User: My target is a 4Fe-4S Wbl-type domain-containing protein from Rhodococcus, and my binder is a nanobody.

Target sequence: MNTRPWCYDNIEDYDLDRSTLPKVLVARNACLNCPRLIQCRLDAAALRDKGTPPQSQVLGAVAYGHDGKPRDGAALVNYFNSRKPEKSAPPYVSKIC

Starting design: EVQLLESGGGEVQPGGSLRLSCAASGFTFSKSNMSWYRQAPGKQREWVSTILYYGYTDYAESVKGRFTISRDNAKNTLYLQMSSLRAEDTAVYYCATIRYDYLYGVLNIKHYWGQGTLVTVKP

Computed backbone of the complex, before any changes:
Amino acid sequence: MNTRPWCYDNIEDYDLDRSTLPKVLVARNACLNCPRLIQCRLDAAALRDKGTPPQSQVLGAVAYGHDGKPRDGAALVNYFNSRKPEKSAPPYVSKIC
Amino acid sequence: EVQLLESGGGEVQPGGSLRLSCAASGFTFSKSNMSWYRQAPGKQREWVSTILYYGYTDYAESVKGRFTISRDNAKNTLYLQMSSLRAEDTAVYYCATIRYDYLYGVLNIKHYWGQGTLVTVKP
């Protein structure tokens, strides 16, 4: 019997292009209590150091916009208010975490 | 200030056992998730195990069944019981935690690491 990170069964909520602000905030909070949190944050840092930051996803308790920039607080709210919806029914995104 | 101090490392024969301890201070240990990491010479730091504040545990595949993470909230101490040790378990072992708060509506997260304790499994 395996208990696995919440993102494995809820990956859609981590996608800033298709999810909603409330679901993204729930996903970010789930990261704060994930046993893999430190590793995910190290992985995200490595991606940023290579110049290929995470995009349009929550990773390591950080919400990244389509431009790879972290968003939080008012900036995250503004991101969702000003974004253009992506195409309907986009393909499944790969798991992160 | 947050402090993590590992101990219990040493030299051991293959198949042997060691128990590592991590003494924690400067934060509410009983409400904190705690992790062990290790770093072998010439390798990247690798996750070993995590115990969440409510007791849920998780392990890297390479150590499942051989290592057990536990905590004693009364003593503010994290443990790693290592059994059936192999040469590939040789590494510096680190205790780690994350603390976070909200400042002006923004989530702030800090990583904390101990200085490590060396475990050497003789060939």

How does the binder sit?

Expert: All structures and binding effects here are computed predictions, not laboratory measurements. Numbering runs sequentially along each chain, without an antibody scheme.

The binder's CDR3 lies across target R28, L32, L37, I38, R41 and D72. CDR2 covers the target loop around P35, with binder D58 forming a salt bridge to target R36. Framework residues Y37 and W113 rest against target I38.

User: What does G105T+H111D do to the binder?

Expert: In CDR3, G105 only grazes target D72 and G73, while H111 hydrogen-bonds to target R41. Predicted binding is improved, and this variant becomes the working design. T105 meets target L25 and hydrogen-bonds with R28 and G73, while D111 forms a salt bridge with R41. Loop anchoring and charge pairing may both help, but their contributions cannot be separated.

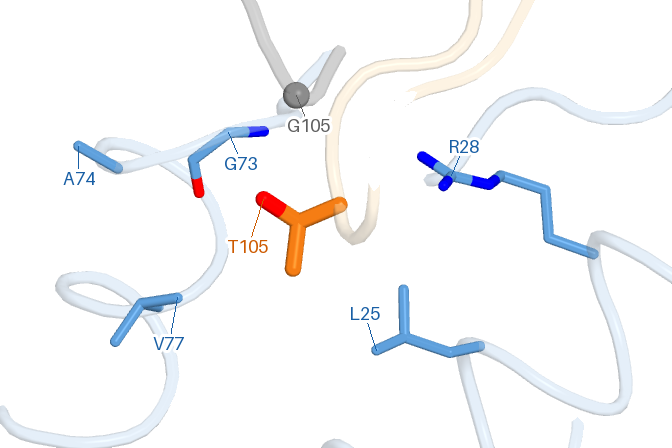
G105T beside target L25, R28 and G73, with the old side chain gray, the new one orange and target residues blue. Here and below, any dashes link polar atoms that lie close in one sampled model; the description keeps to bonds found in a majority of the models.

User: What about L52Y?

Expert: L52, in CDR2, leans on target N33. The change greatly reduces predicted binding. No reliable pose emerges, so crowding by the larger ring is only a guess.

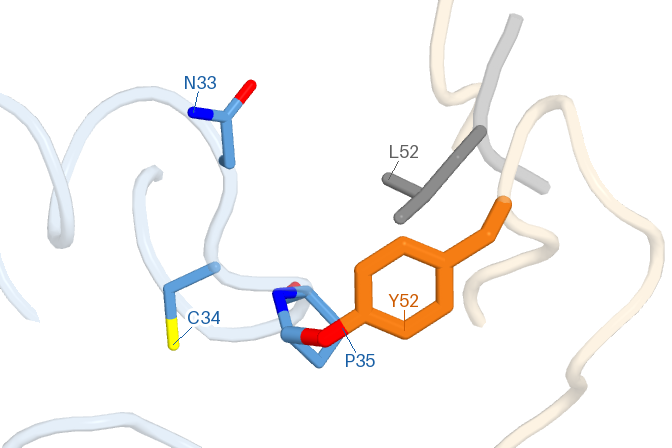
L52Y with target N33, C34 and P35.

User: And T105D?

Expert: T105 holds target L25, R28 and G73. Predicted binding is essentially unchanged, and threonine stays. Aspartate merely brushes target D72 and G73, while binder I109 regains contact with target L32. Threonine's contacts therefore seem dispensable.

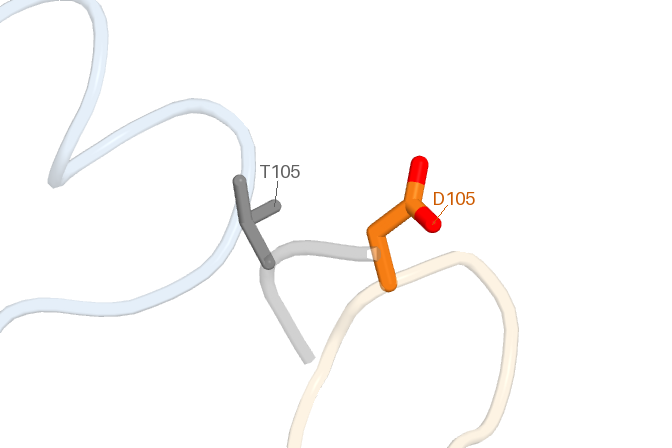
T105D, with the old binder laid onto the new pose.

User: How does V106S fare?

Expert: V106, in CDR3, skims target R28, D72 and G73. Serine improves predicted binding and joins the working design. It touches those residues just as lightly, so its own contacts offer no explanation. Binder T105 now reaches target V77, perhaps because the loop settles differently.

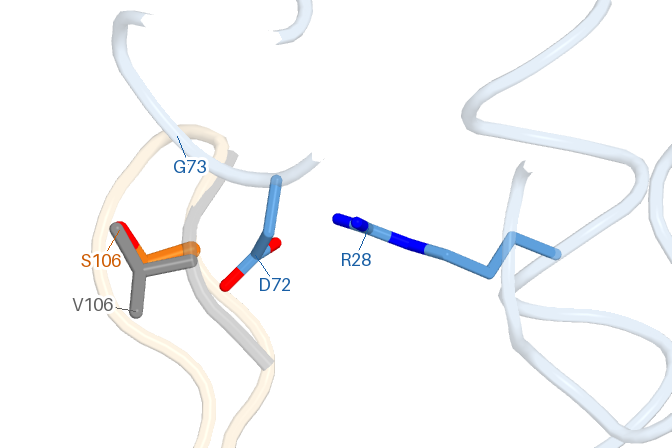
V106S near target R28, D72 and G73.

User: What happens with I98V?

Expert: I98, in CDR3, sits against target L37 and I38. This leaves predicted binding about the same, so isoleucine remains. Valine keeps both contacts, suggesting that either branched hydrophobic residue suits this patch.

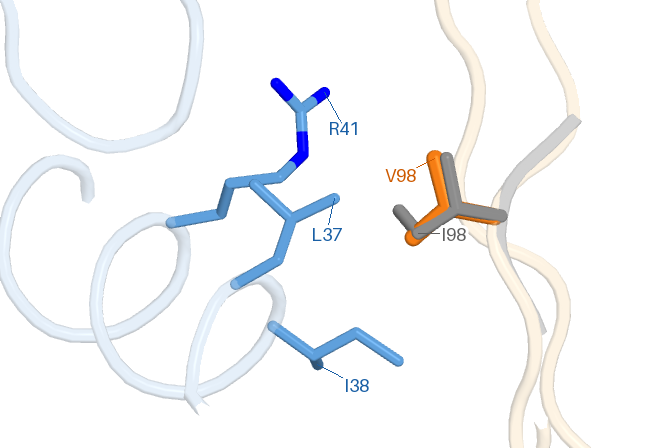
I98V with target L37, I38 and R41.

User: And L107Y?

Expert: The side chain of L107, in CDR3, rests on target R28 and L32, and its backbone hydrogen-bonds to target D72. Predicted binding is sharply reduced. Tyrosine keeps the backbone bond but loses the packing, probably because its long, flat ring fits poorly where leucine sits.

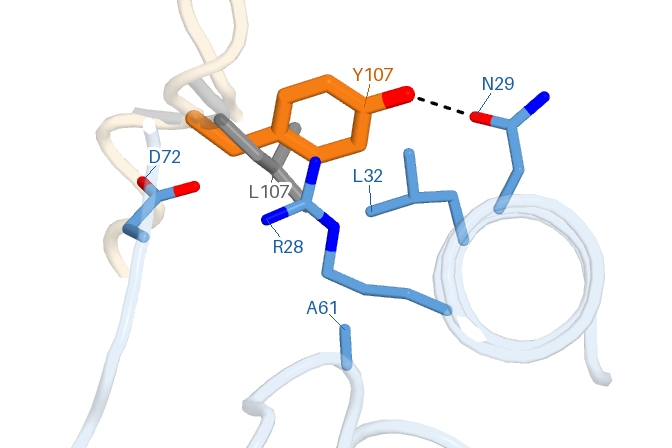
L107Y among target R28, L32 and D72.

User: What does S35W do?

Expert: S35, in CDR1, hardly reaches target P35 and I38. With tryptophan, predicted binding is improved, and the working design takes the change. W35 lies against target P35, L37 and I38 and hydrogen-bonds to the P35 backbone. It likely fills spare hydrophobic space while offering its ring NH to a carbonyl.

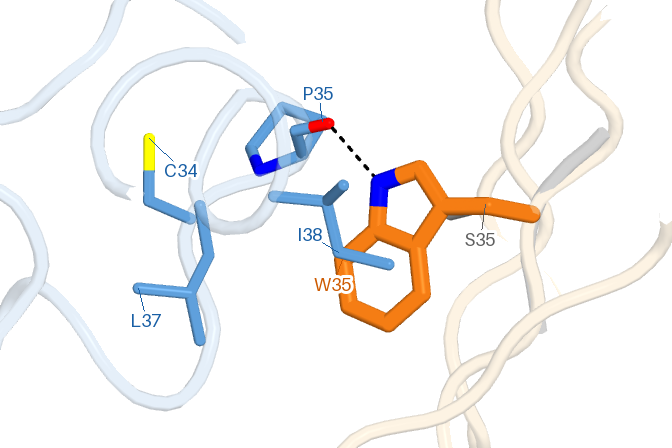
S35W beside target P35, L37 and I38.

User: How about Y53T?

Expert: Y53, in CDR2, has only glancing contact with target N33. Predicted binding is practically unchanged, and tyrosine is kept. Threonine makes no lasting target contact, which suggests a peripheral position.

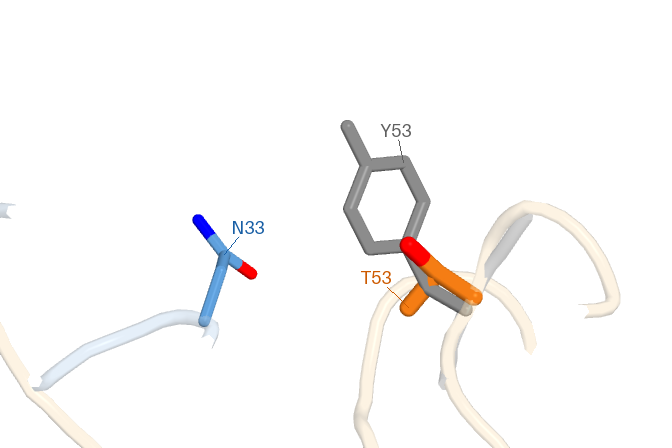
Y53T near target N33.

User: And D111W?

Expert: D111 pairs with the positive charge of target R41. The variant shows a large reduction in predicted binding and has no dependable pose. Losing the salt bridge and adding bulk are both plausible causes.

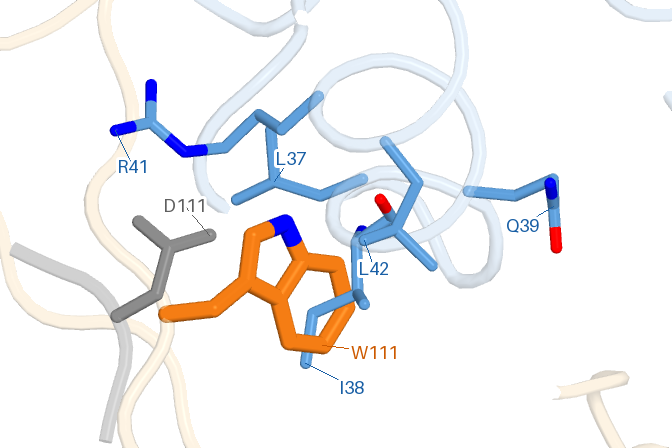
D111W laid onto the earlier pose, with target I38, R41 and L42.

User: What comes of I109W?

Expert: I109, in CDR3, lies against target R41. Predicted binding is greatly reduced. Tryptophan keeps that contact and adds target A61 and V62, but binder W35 loses its packing with target P35, as does binder W113 with target L42. The ring may gain its contacts by disturbing more useful ones.

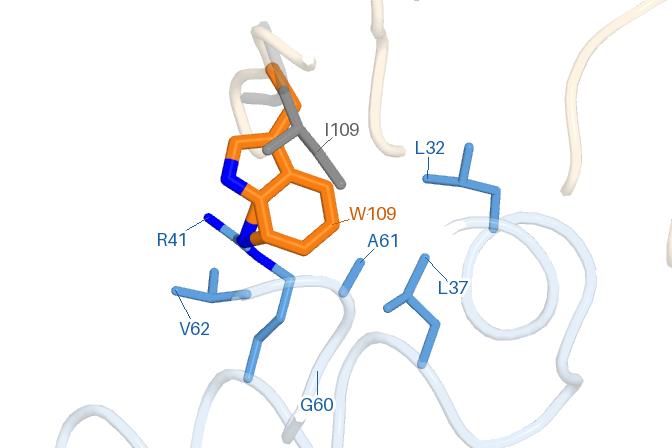
I109W with target R41, A61 and V62.

User: What about L107A?

Expert: L107 covers target R28 and L32. Alanine reduces predicted binding. The backbone bond to target D72 survives, but the packing disappears, presumably because a methyl group cannot reach far enough.

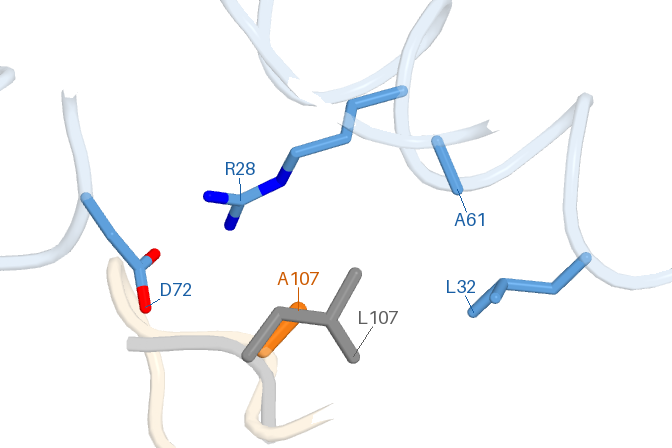
L107A near target R28, L32 and D72.

User: And A96M?

Expert: A96, at the base of CDR3, just brushes target I38. Here predicted binding is reduced. The pose shifts, methionine only grazes target R41, and binder W35 and Y37 lose their packing with target P35 and I38, respectively. The longer side chain seems to displace the binder, and fresh CDR2 contacts with target N33 do not compensate.

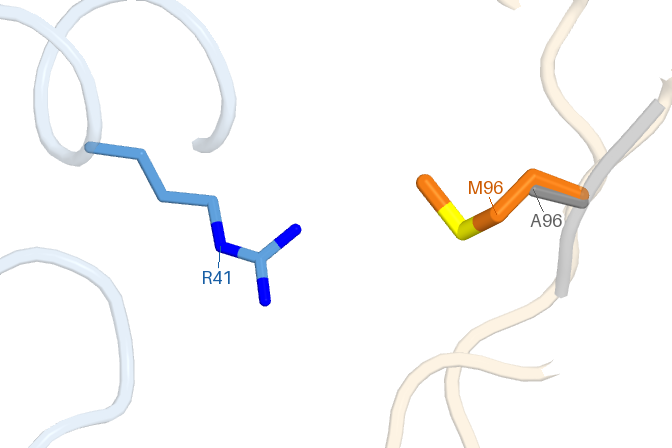
A96M with target R41, the old binder laid onto the new pose.

User: How does Y56N compare?

Expert: Y56, in CDR2, touches target T3 and P35. Predicted binding holds roughly steady, and tyrosine stays. Asparagine scarcely reaches target N2 and T3, so the ring's packing appears to add little.

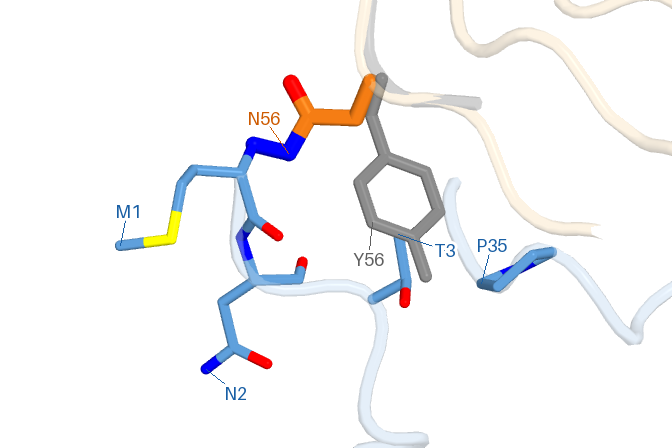
Y56N beside target N2, T3 and P35.

User: What does Y100I do?

Expert: Y100, in CDR3, presses on target L32. The change strongly reduces predicted binding. Isoleucine still touches L32, although binder N33 loses its hydrogen bond to that residue and binder T105 leaves target V77. These losses do not readily explain so large an effect, but the ring may support the loop's shape.

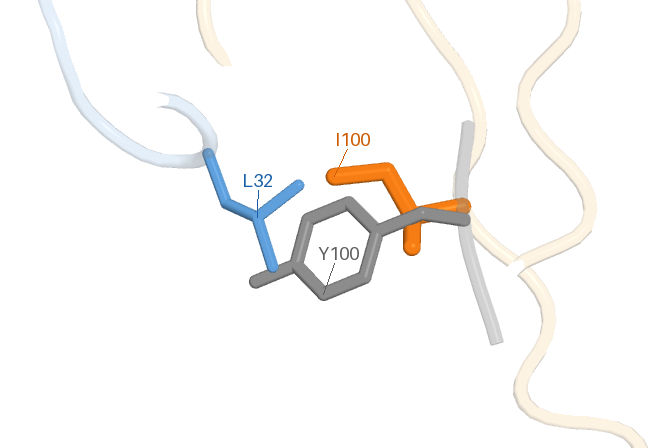
Y100I with target L32.

User: And I98L+D111W?

Expert: I98 contacts target L37 and I38, and D111 pairs with target R41. Predicted binding is severely reduced, with no trustworthy pose. D111W does this alone, so it could account for the result, leaving the effect of I98L unknown.

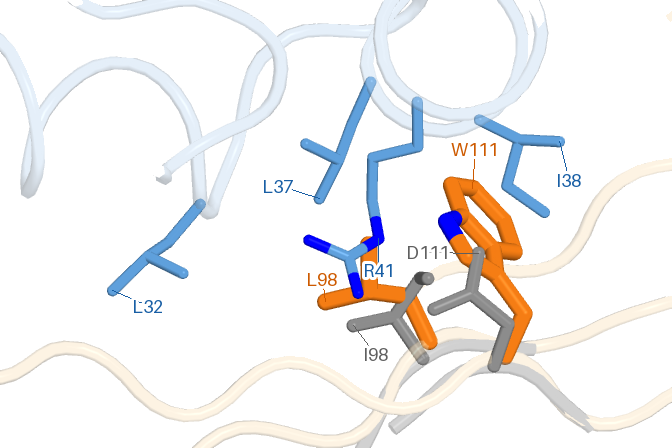
I98L+D111W laid onto the earlier pose, with target L37, I38 and R41.

User: What about Y102F?

Expert: Y102, in CDR3, rests on target N29 and L32 and hydrogen-bonds to N29. Predicted binding is nearly unchanged, so tyrosine remains. Phenylalanine preserves the packing without that bond, suggesting the hydroxyl is optional.

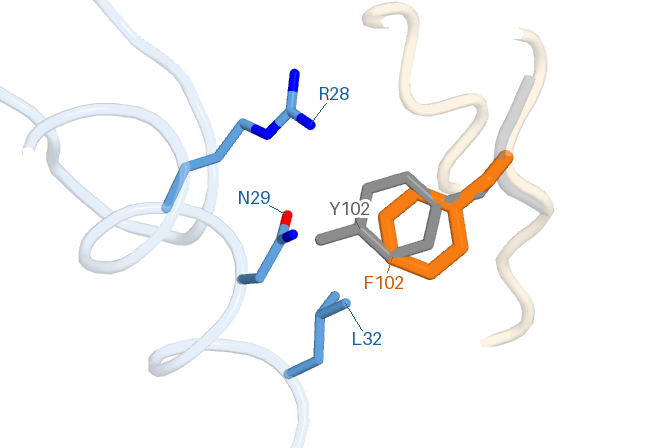
Y102F near target R28, N29 and L32.

User: How does L107D fare?

Expert: L107 meets target R28 and L32, with its backbone bonded to D72. Aspartate reduces predicted binding. It only skims target D72, which binder S106 now hydrogen-bonds instead. A short, charged side chain probably cannot replace leucine's nonpolar packing, and the loop rearranges.

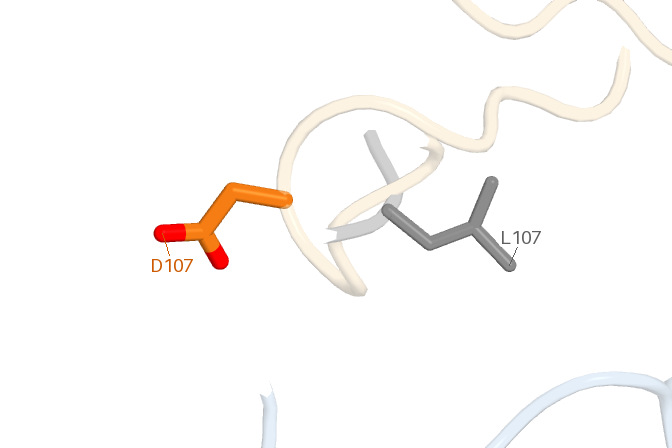
L107D, with the old binder laid onto the new pose.

User: And L107Q+D111I?

Expert: L107 lies on target R28 and L32, while D111 bridges to target R41. Together the changes reduce predicted binding. Glutamine finds no stable contact, and isoleucine touches target I38 in place of R41. Both the lost packing and the lost charge pair may contribute.

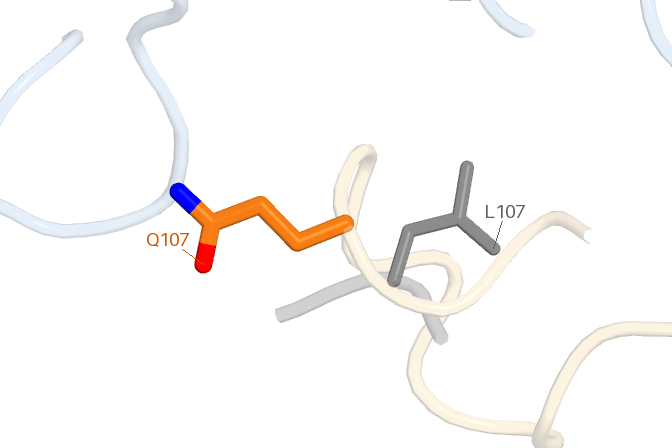
L107Q, with the old binder laid onto the new pose.

User: Which design is best overall?

Expert: The working design with S35W+G105T+V106S+H111D. Its predicted binding is greatly improved over the start, and its interface is modelled with confidence.

Final sequence: EVQLLESGGGEVQPGGSLRLSCAASGFTFSKSNMWWYRQAPGKQREWVSTILYYGYTDYAESVKGRFTISRDNAKNTLYLQMSSLRAEDTAVYYCATIRYDYLYTSLNIKDYWGQGTLVTVKP

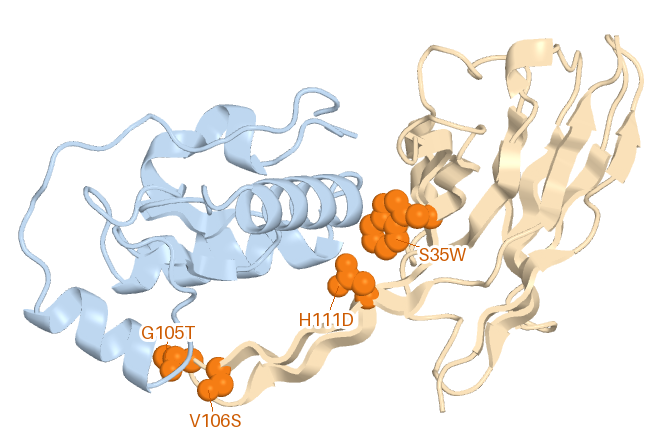
The final complex, with the target pale blue, the binder pale orange and the changed side chains as orange spheres.

User: What does this target want from a binder?

Expert: The predictions favor closely fitted hydrophobic cover over target L32, P35, L37 and I38. On the binder, that means tryptophan at 35, isoleucine or valine at 98, tyrosine at 100 and leucine at 107. They also favor serine over valine at 106, and appear to favor aspartate at 111 opposite target R41, though its gain is seen only alongside G105T. Binder Y37, D58 and W113 keep their main contacts but are untested, while positions 53, 56, 102 and 105 each tolerate a substitution.

The predictions argue against extra bulk at binder positions 52, 96, 109 and 111, against isoleucine at 100, and against making 107 tiny, charged or aromatic. A large ring seems to help where there is room to fill, as at 35, and where the surrounding contacts survive.